A tyrosine on a long strand is the landmark of this site on the DUF3575 domain-containing protein from Spirosoma. A 63-residue minibinder lies alongside it. Every structure and outcome here is computed, and none has been checked by experiment.

Target: MWKSLFLLLLLPGLSQAQDSTRAINYLEKSVWRLEFFGPGVINESRLGQKTTFVSQLRFVYSGAFEQTKTMGVTEQRSAFKIYPQLSVAGRYFYNFERRLAKGKSTRYNSGNYVTAKLLYTLPSVIERSSGGLEAPNVQGTAIQGMWGFQRTYRKNFYLNLEVGLGLRSYTSYPLYLPSYFTLGYTFPKRS

Starting binder: RKVKVEVYPFFSPFFGGFVIVVESDDGGDEVKDPPGNAIVIVRNRRDDDDDDDERLRLYFVLN

Predicted starting complex, target first:
Amino acid sequence: MWKSLFLLLLLPGLSQAQDSTRAINYLEKSVWRLEFFGPGVINESRLGQKTTFVSQLRFVYSGAFEQTKTMGVTEQRSAFKIYPQLSVAGRYFYNFERRLAKGKSTRYNSGNYVTAKLLYTLPSVIERSSGGLEAPNVQGTAIQGMWGFQRTYRKNFYLNLEVGLGLRSYTSYPLYLPSYFTLGYTFPKRS
Amino acid sequence: RKVKVEVYPFFSPFFGGFVIVVESDDGGDEVKDPPGNAIVIVRNRRDDDDDDDERLRLYFVLN
Repeated sequence: MWKSLFLLLLLPGLSQAQDSTRAINYLEKSVWRLEFFGPGVINESRLGQKTTFVSQLRFVYSGAFEQTKTMGVTEQRSAFKIYPQLSVAGRYFYNFERRLAKGKSTRYNSGNYVTAKLLYTLPSVIERSSGGLEAPNVQGTAIQGMWGFQRTYRKNFYLNLEVGLGLRSYTSYPLYLPSYFTLGYTFPKRS
Repeated sequence: RKVKVEVYPFFSPFFGGFVIVVESDDGGDEVKDPPGNAIVIVRNRRDDDDDDDERLRLYFVLN
């Protein structure tokens, strides 16, 4: 079976080469996106037929809230921090052929992927606290391996979900389970 | 000493992850570094003749 399929691909080589050439551009050369609930900016650039390089700058928030009730007296304390975060990632899209066969959209790299990320969170730019309460620290370096999907819809609304595993440098508990849910906008390309 | 830990999946447009609730009656240590995209809620309640002594803490990271 496999040898017969291989020979079929070789015998009409020009036709098979033309078919392979027509499939080479699953991915956009460069896509820019705005992330709403950072806010953040994302660039996704094509590396190969099914791989991209992603650069992202966003804000990350940490917070803590405390309420104590002692002998009928209620006290409240709060803290929050806002951090800029830079990340880079490689994505491999594994389902473009299946999506196209089912007639599903691949607009602006809509598909499912696995990704490896390197994240660097800069020192906080805003800190507020009361009563000595401290919000969690997220400044530092992390690496992540994640599974995810993204979609760009007809009005260029962007939806992205990722889940996975990570290693972080900035806590006593380096292994963690990152997840992301992103709503945004994909900037239309010029044509 | 009574310590209870409950874990709930939770997904919304602003947060996808777990809610971890830690309940204790001795005022012990709490986790202040969420183990990922989690909202950690720590409730400490003293079980003596003054039931009004309690502490509630919440820690989160939003991505």

That tyrosine is the target's Y61. The binder's fourth strand pairs with the target from Y61 to K69, while other binder residues reach the target's F37, P136 and the stretch from R168 to F181. Each mutant is built on the running best and compared with it, and substitutions always name binder residues.

## Positions 14, 57 and 59

Q: F14 rests on the target's F37, R57 forms a salt bridge with its E66, and Y59 lies against its A64 and P136. Does F14L/R57N/Y59R improve predicted binding?

A: No, it is neither better nor worse. L14 keeps the packing, N57 gives up the salt bridge, and R59 adds a hydrogen bond to the target's E134 backbone. Gains and losses may cancel.

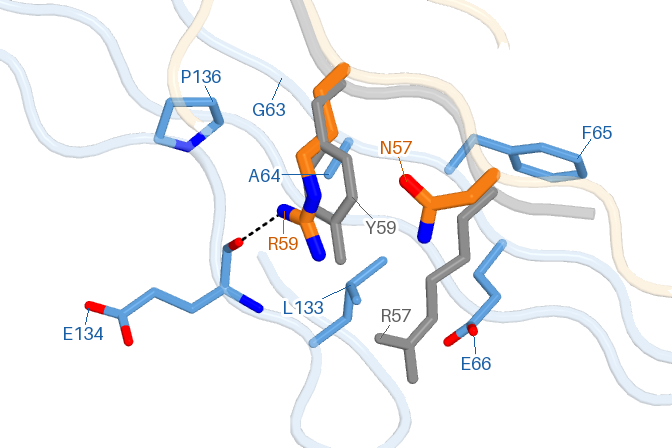
Y59R and R57N near the target's A64, E66, E134 and P136, with old side chains gray, new ones orange and target residues blue. These views use one predicted model apiece and draw its polar contacts as dashes; the discussion ignores those that don't recur across predictions.

## Position 51

Q: D51 has no steady contact with the target. Suppose D51N were introduced: what would happen to predicted binding?

A: Probably little. N51 only grazes the target's M71, so this charge seems unimportant.

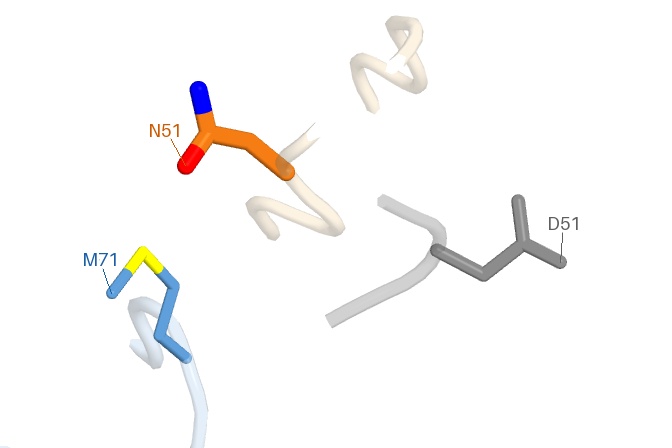
D51N beside the target's M71, with the old binder laid onto the new pose.

## Position 63

Q: N63, the binder's last residue, touches the target's Y180 and hydrogen-bonds through its backbone to the target's R58. Is predicted binding stronger or weaker with N63Q?

A: Neither; about equal. Q63 stays against Y180 but loses the hydrogen bond, and its extra length finds no new partner.

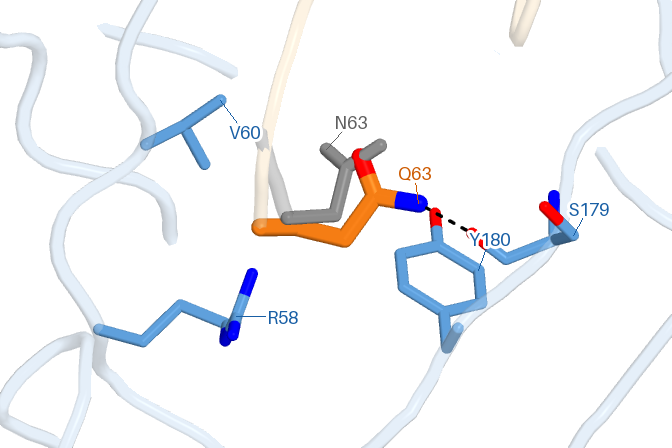
N63Q near the target's R58 and Y180.

## Positions 33, 53 and 62

Q: D33 touches the target's T171, D53 meets its T70 and M71, and L62 pairs backbones with its Y61. Is D33E/D53N/L62G a predicted improvement?

A: No, it comes out level. E33 also reaches the target's P136, N53 loosens its contacts, and G62 keeps the pairing. The leucine side chain apparently contributes little.

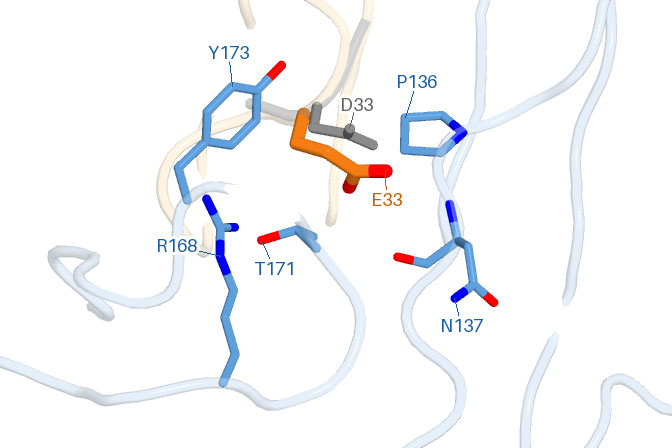
D33E near the target's P136 and T171.

## Positions 12, 34, 58 and 60

Q: S12 brushes the target's F181, P34 contacts its P136 and R168, and L58 and F60 pair with its F65 and G63. What would S12T/P34A/L58F/F60M do to predicted binding?

A: It would probably weaken. The mutant has no reliable modelled pose, so contacts cannot explain the loss or single out a substitution.

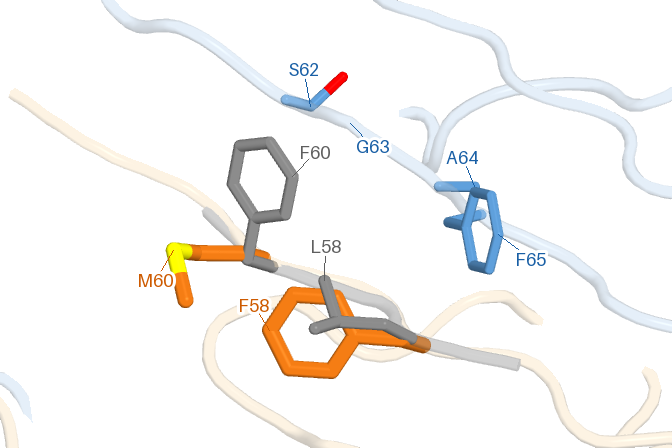
F60M and L58F by the target's G63 and F65.

## Positions 12, 33 and 35

Q: S12 and P35 only skim the target, at F181 and around R168 respectively, while D33 touches its T171. Stronger or weaker: which is predicted for S12W/D33Q/P35D?

A: About equal. D35 forms a salt bridge with the target's R168 and meets its Y176, Q33 shifts to its Y173, and W12 finds no lasting partner. The new charge pair brings no net gain, perhaps because water competes for it.

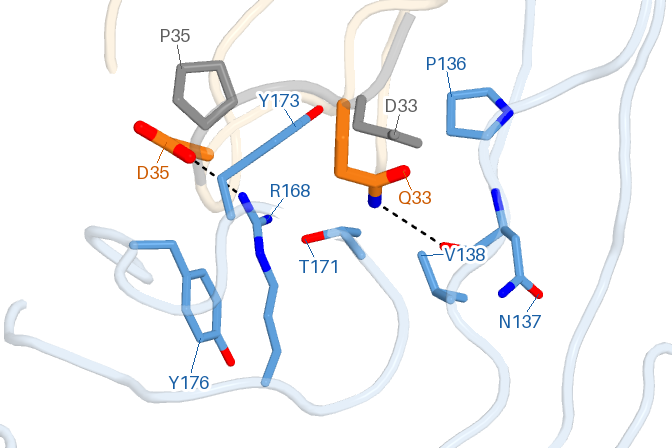
D33Q and P35D near the target's R168, Y173 and Y176.

## Positions 58, 62 and 63

Q: L58 and L62 hold the target's F65 and Y61 through backbone bonds, and N63 contacts its R58 and Y180. Does L58I/L62K/N63Q represent a predicted improvement?

A: Yes, and it becomes the running best. I58 adds packing against F65. K62 lies along Y61 and reaches the target's E35 with a salt bridge and its F37 backbone with a hydrogen bond. Q63 settles among the target's V138, Y170 and Y176, hydrogen-bonding to R168, Y170 and Y180.

N63Q alone was neutral, so the gain presumably needs at least one of its companions. Lysine looks well suited here, with a greasy stem for the ring and a charged tip for the polar groups beyond.

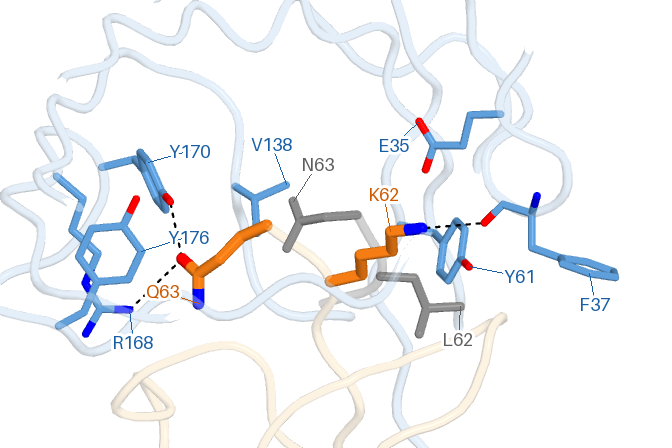
N63Q and L62K among the target's E35, F37, Y61, R168 and Y170, with the old binder laid onto the new pose.

## Position 16

Q: G16, in the binder's second strand, makes a backbone hydrogen bond to the target's S179. Suppose it became G16F: what is expected of binding?

A: It would likely improve, and this mutant is the new running best. F16 keeps the bond and spreads over the target's L161, V163, S179, Y180 and F181. The ring probably buries a largely hydrophobic patch that glycine left bare. The gain comes even though K62's salt bridge drops out.

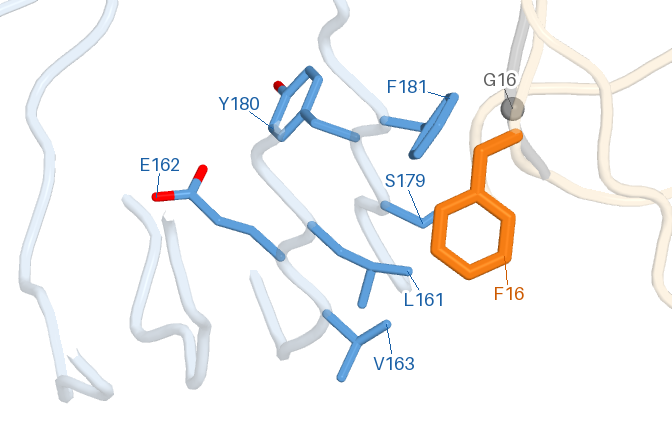
G16F against the target's L161, V163 and F181.

## Position 36

Q: G36 sits in a loop, lightly touching the target's R168, Y176 and L177. Pick the word for G36P's predicted binding: stronger or weaker?

A: Weaker. P36 presses against R168 and Y176, but the binder's P34 and P35 lose their backbone hydrogen bonds to R168 and L177. A rigid proline may deny the loop a shape that glycine allows.

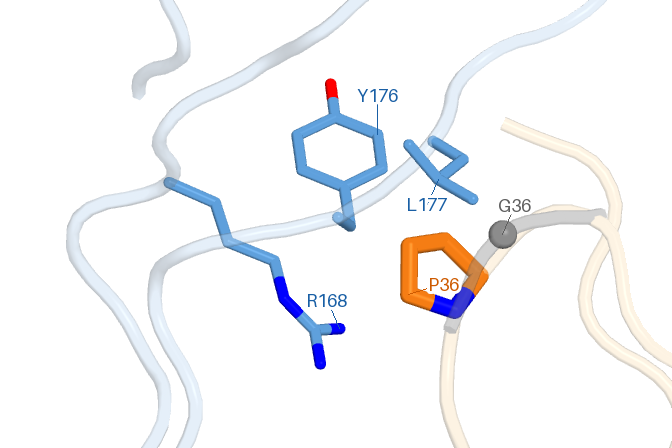
G36P beside the target's R168, Y176 and L177.

## Position 32

Q: K32, in the same loop, has no lasting target contact. Does K32D improve predicted binding?

A: No, nor does it hurt. D32 also stays clear, which likely explains why reversing the charge is tolerated.

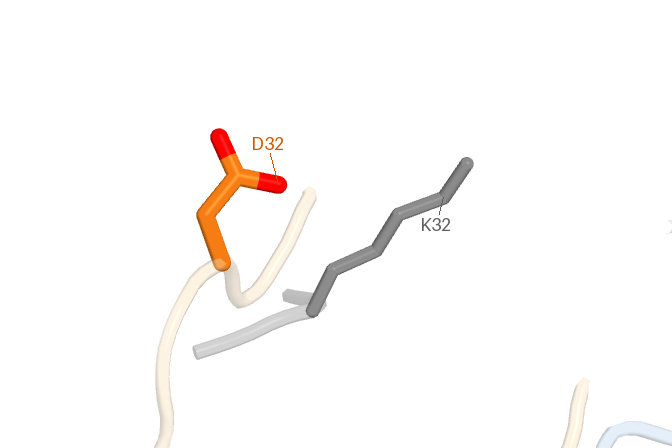
K32D, with no target residue close enough to draw.

## Position 53

Q: D53 now only brushes the target's K69, T70 and M71. What would D53V do to predicted binding?

A: Probably very little. V53 is just as loosely engaged, so there seems to be little for a hydrophobic side chain to bury.

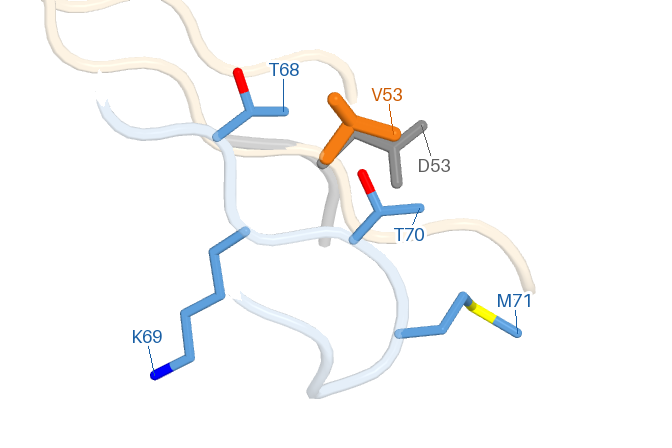
D53V near the target's T68 to M71.

## Positions 16, 53, 62 and 63

Q: F16 covers the target's L161 patch, D53 skims its T70, K62 holds its F37 and Y61, and Q63 nestles by its Y170. Is F16P/D53V/K62L/Q63N predicted to bind more strongly or more weakly?

A: Much more weakly. P16 keeps the S179 bond but packs only against the target's F181, L62 retains just its backbone pairing, and N63 touches only the target's Y180. D53V was neutral alone, so the other substitutions probably account for the drop, in unknown shares.

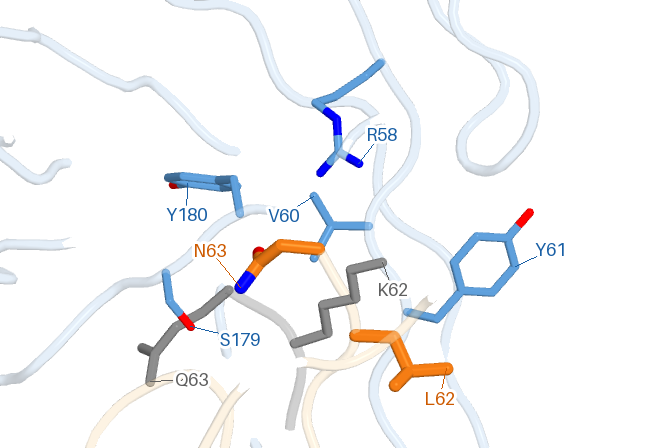
Q63N and K62L near the target's Y61 and Y180, with the old binder laid onto the new pose.

## Position 51 again

Q: In the running best, D51 grazes the target's M71. Is D51N a predicted improvement in this setting?

A: No, it is again neither better nor worse. N51 has no steady contact, consistent with a position on the fringe.

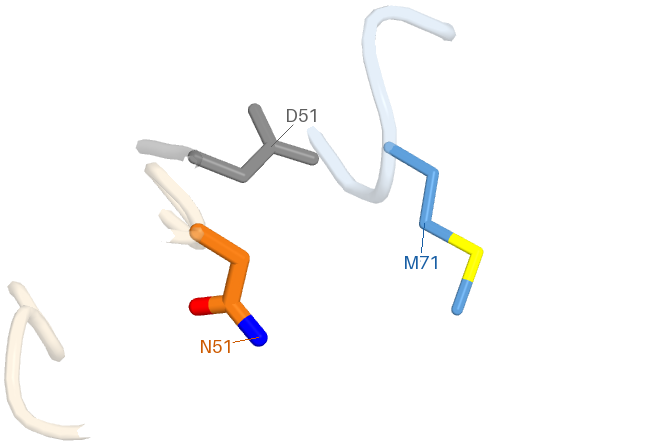
D51N near the target's M71.

## Positions 18, 33 and 58

Q: F18 leans on the target's L177, D33 on its T171 and Y173, and I58 on its F65. Suppose F18V/D33N/I58M were introduced: how would predicted binding respond?

A: It would probably weaken. V18 loses L177, yet M58 keeps its contacts and N33 gains hydrogen bonds to the target's N137 and R168. The contacts do not clearly explain the decline.

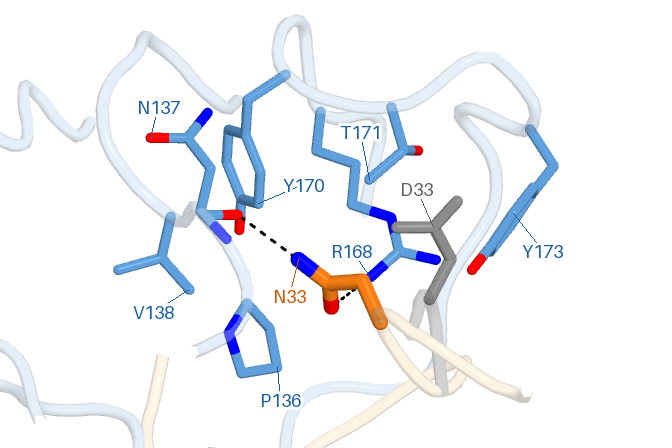
D33N near the target's N137, R168 and T171.

## Positions 11, 18, 59 and 60

Q: F11 touches the target's F181, F18 its L177, and Y59 its A64 and P136, while F60 pairs with its G63. Stronger or weaker: which is predicted for F11I/F18L/Y59V/F60Y?

A: Stronger, making this the running best. Y60 lies across the target's Y61, S62 and G63. I11 and V59 keep F181 and P136, while L18 lets go of L177, so that contact seems dispensable. The binder's F14 and N37 gain backbone bonds to the target's Y61 and L177. A better overall fit is plausible, but no single substitution can be credited.

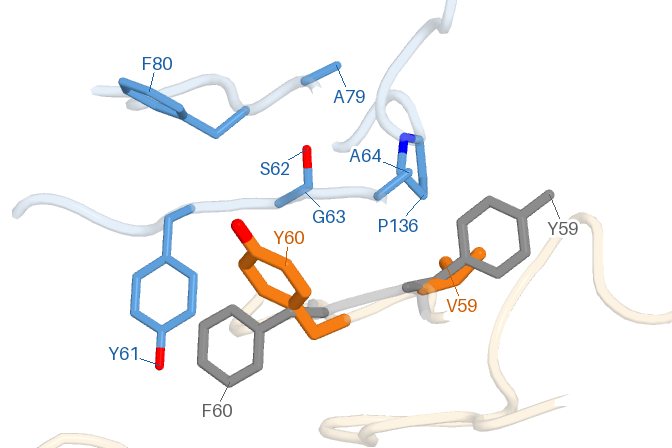
F60Y and Y59V near the target's Y61, S62, G63 and P136.

## Positions 36, 53 and 60

Q: G36 skims the target's R168, Y176 and L177, D53 brushes its K69 and T70, and Y60 covers its Y61 to G63. Does G36P/D53V/Y60F improve predicted binding?

A: No, it is a large regression. F60 keeps the tyrosine's contacts and V53 remains peripheral. P36 again meets R168 and Y176, while the binder's P34, P35 and N37 lose backbone bonds to R168 and L177. Proline is the main suspect, having hurt on its own, though losing the hydroxyl could contribute.

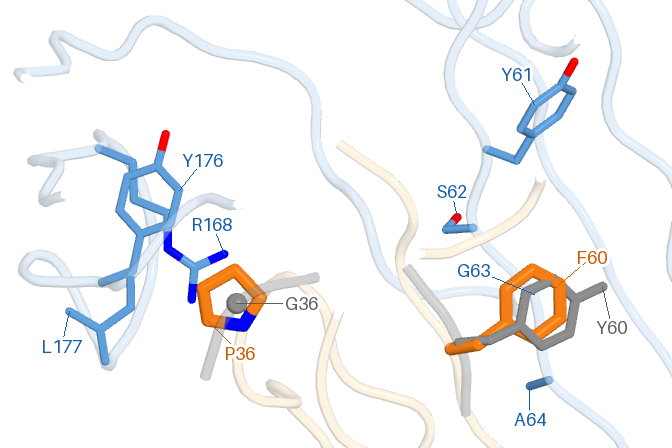
Y60F and G36P near the target's Y61, G63, R168 and L177.

## What the target wants

The overall best carries F11I, G16F, F18L, L58I, Y59V, F60Y, L62K and N63Q. It is predicted to bind far better than the start, with a confidently modelled interface.

Final binder: RKVKVEVYPFISPFFFGLVIVVESDDGGDEVKDPPGNAIVIVRNRRDDDDDDDERLRIVYVKQ

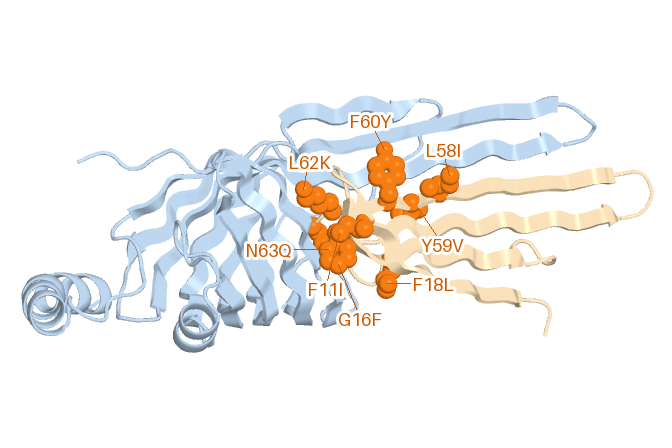
The final complex, with the target pale blue, the binder pale orange and side chains that differ from the start as orange spheres.

The predictions favor a binder strand, residues 54 to 62, paired with the target's Y61 to K69. Along it, the best design has arginines at 55 and 57 facing the target's E66, isoleucine at 58 on its F65, valines at 59 and 61 on its P136, and an aromatic ring at 60. Lysine at 62 and glutamine at 63 supply long side chains that both pack and hydrogen-bond, though they help only as part of a tested group.

The clearest single preference is phenylalanine at binder position 16, over the target's L161, V163 and F181, with hydrophobic support from 11, 13 and 14. Glycine is favored at 36, where the surrounding loop bonds to the target's R168 and L177, and the changes tried at 32, 51 and 53 make little difference. The predictions argue against proline at 36, and against stripping back the side chains at 16, 62 and 63 together.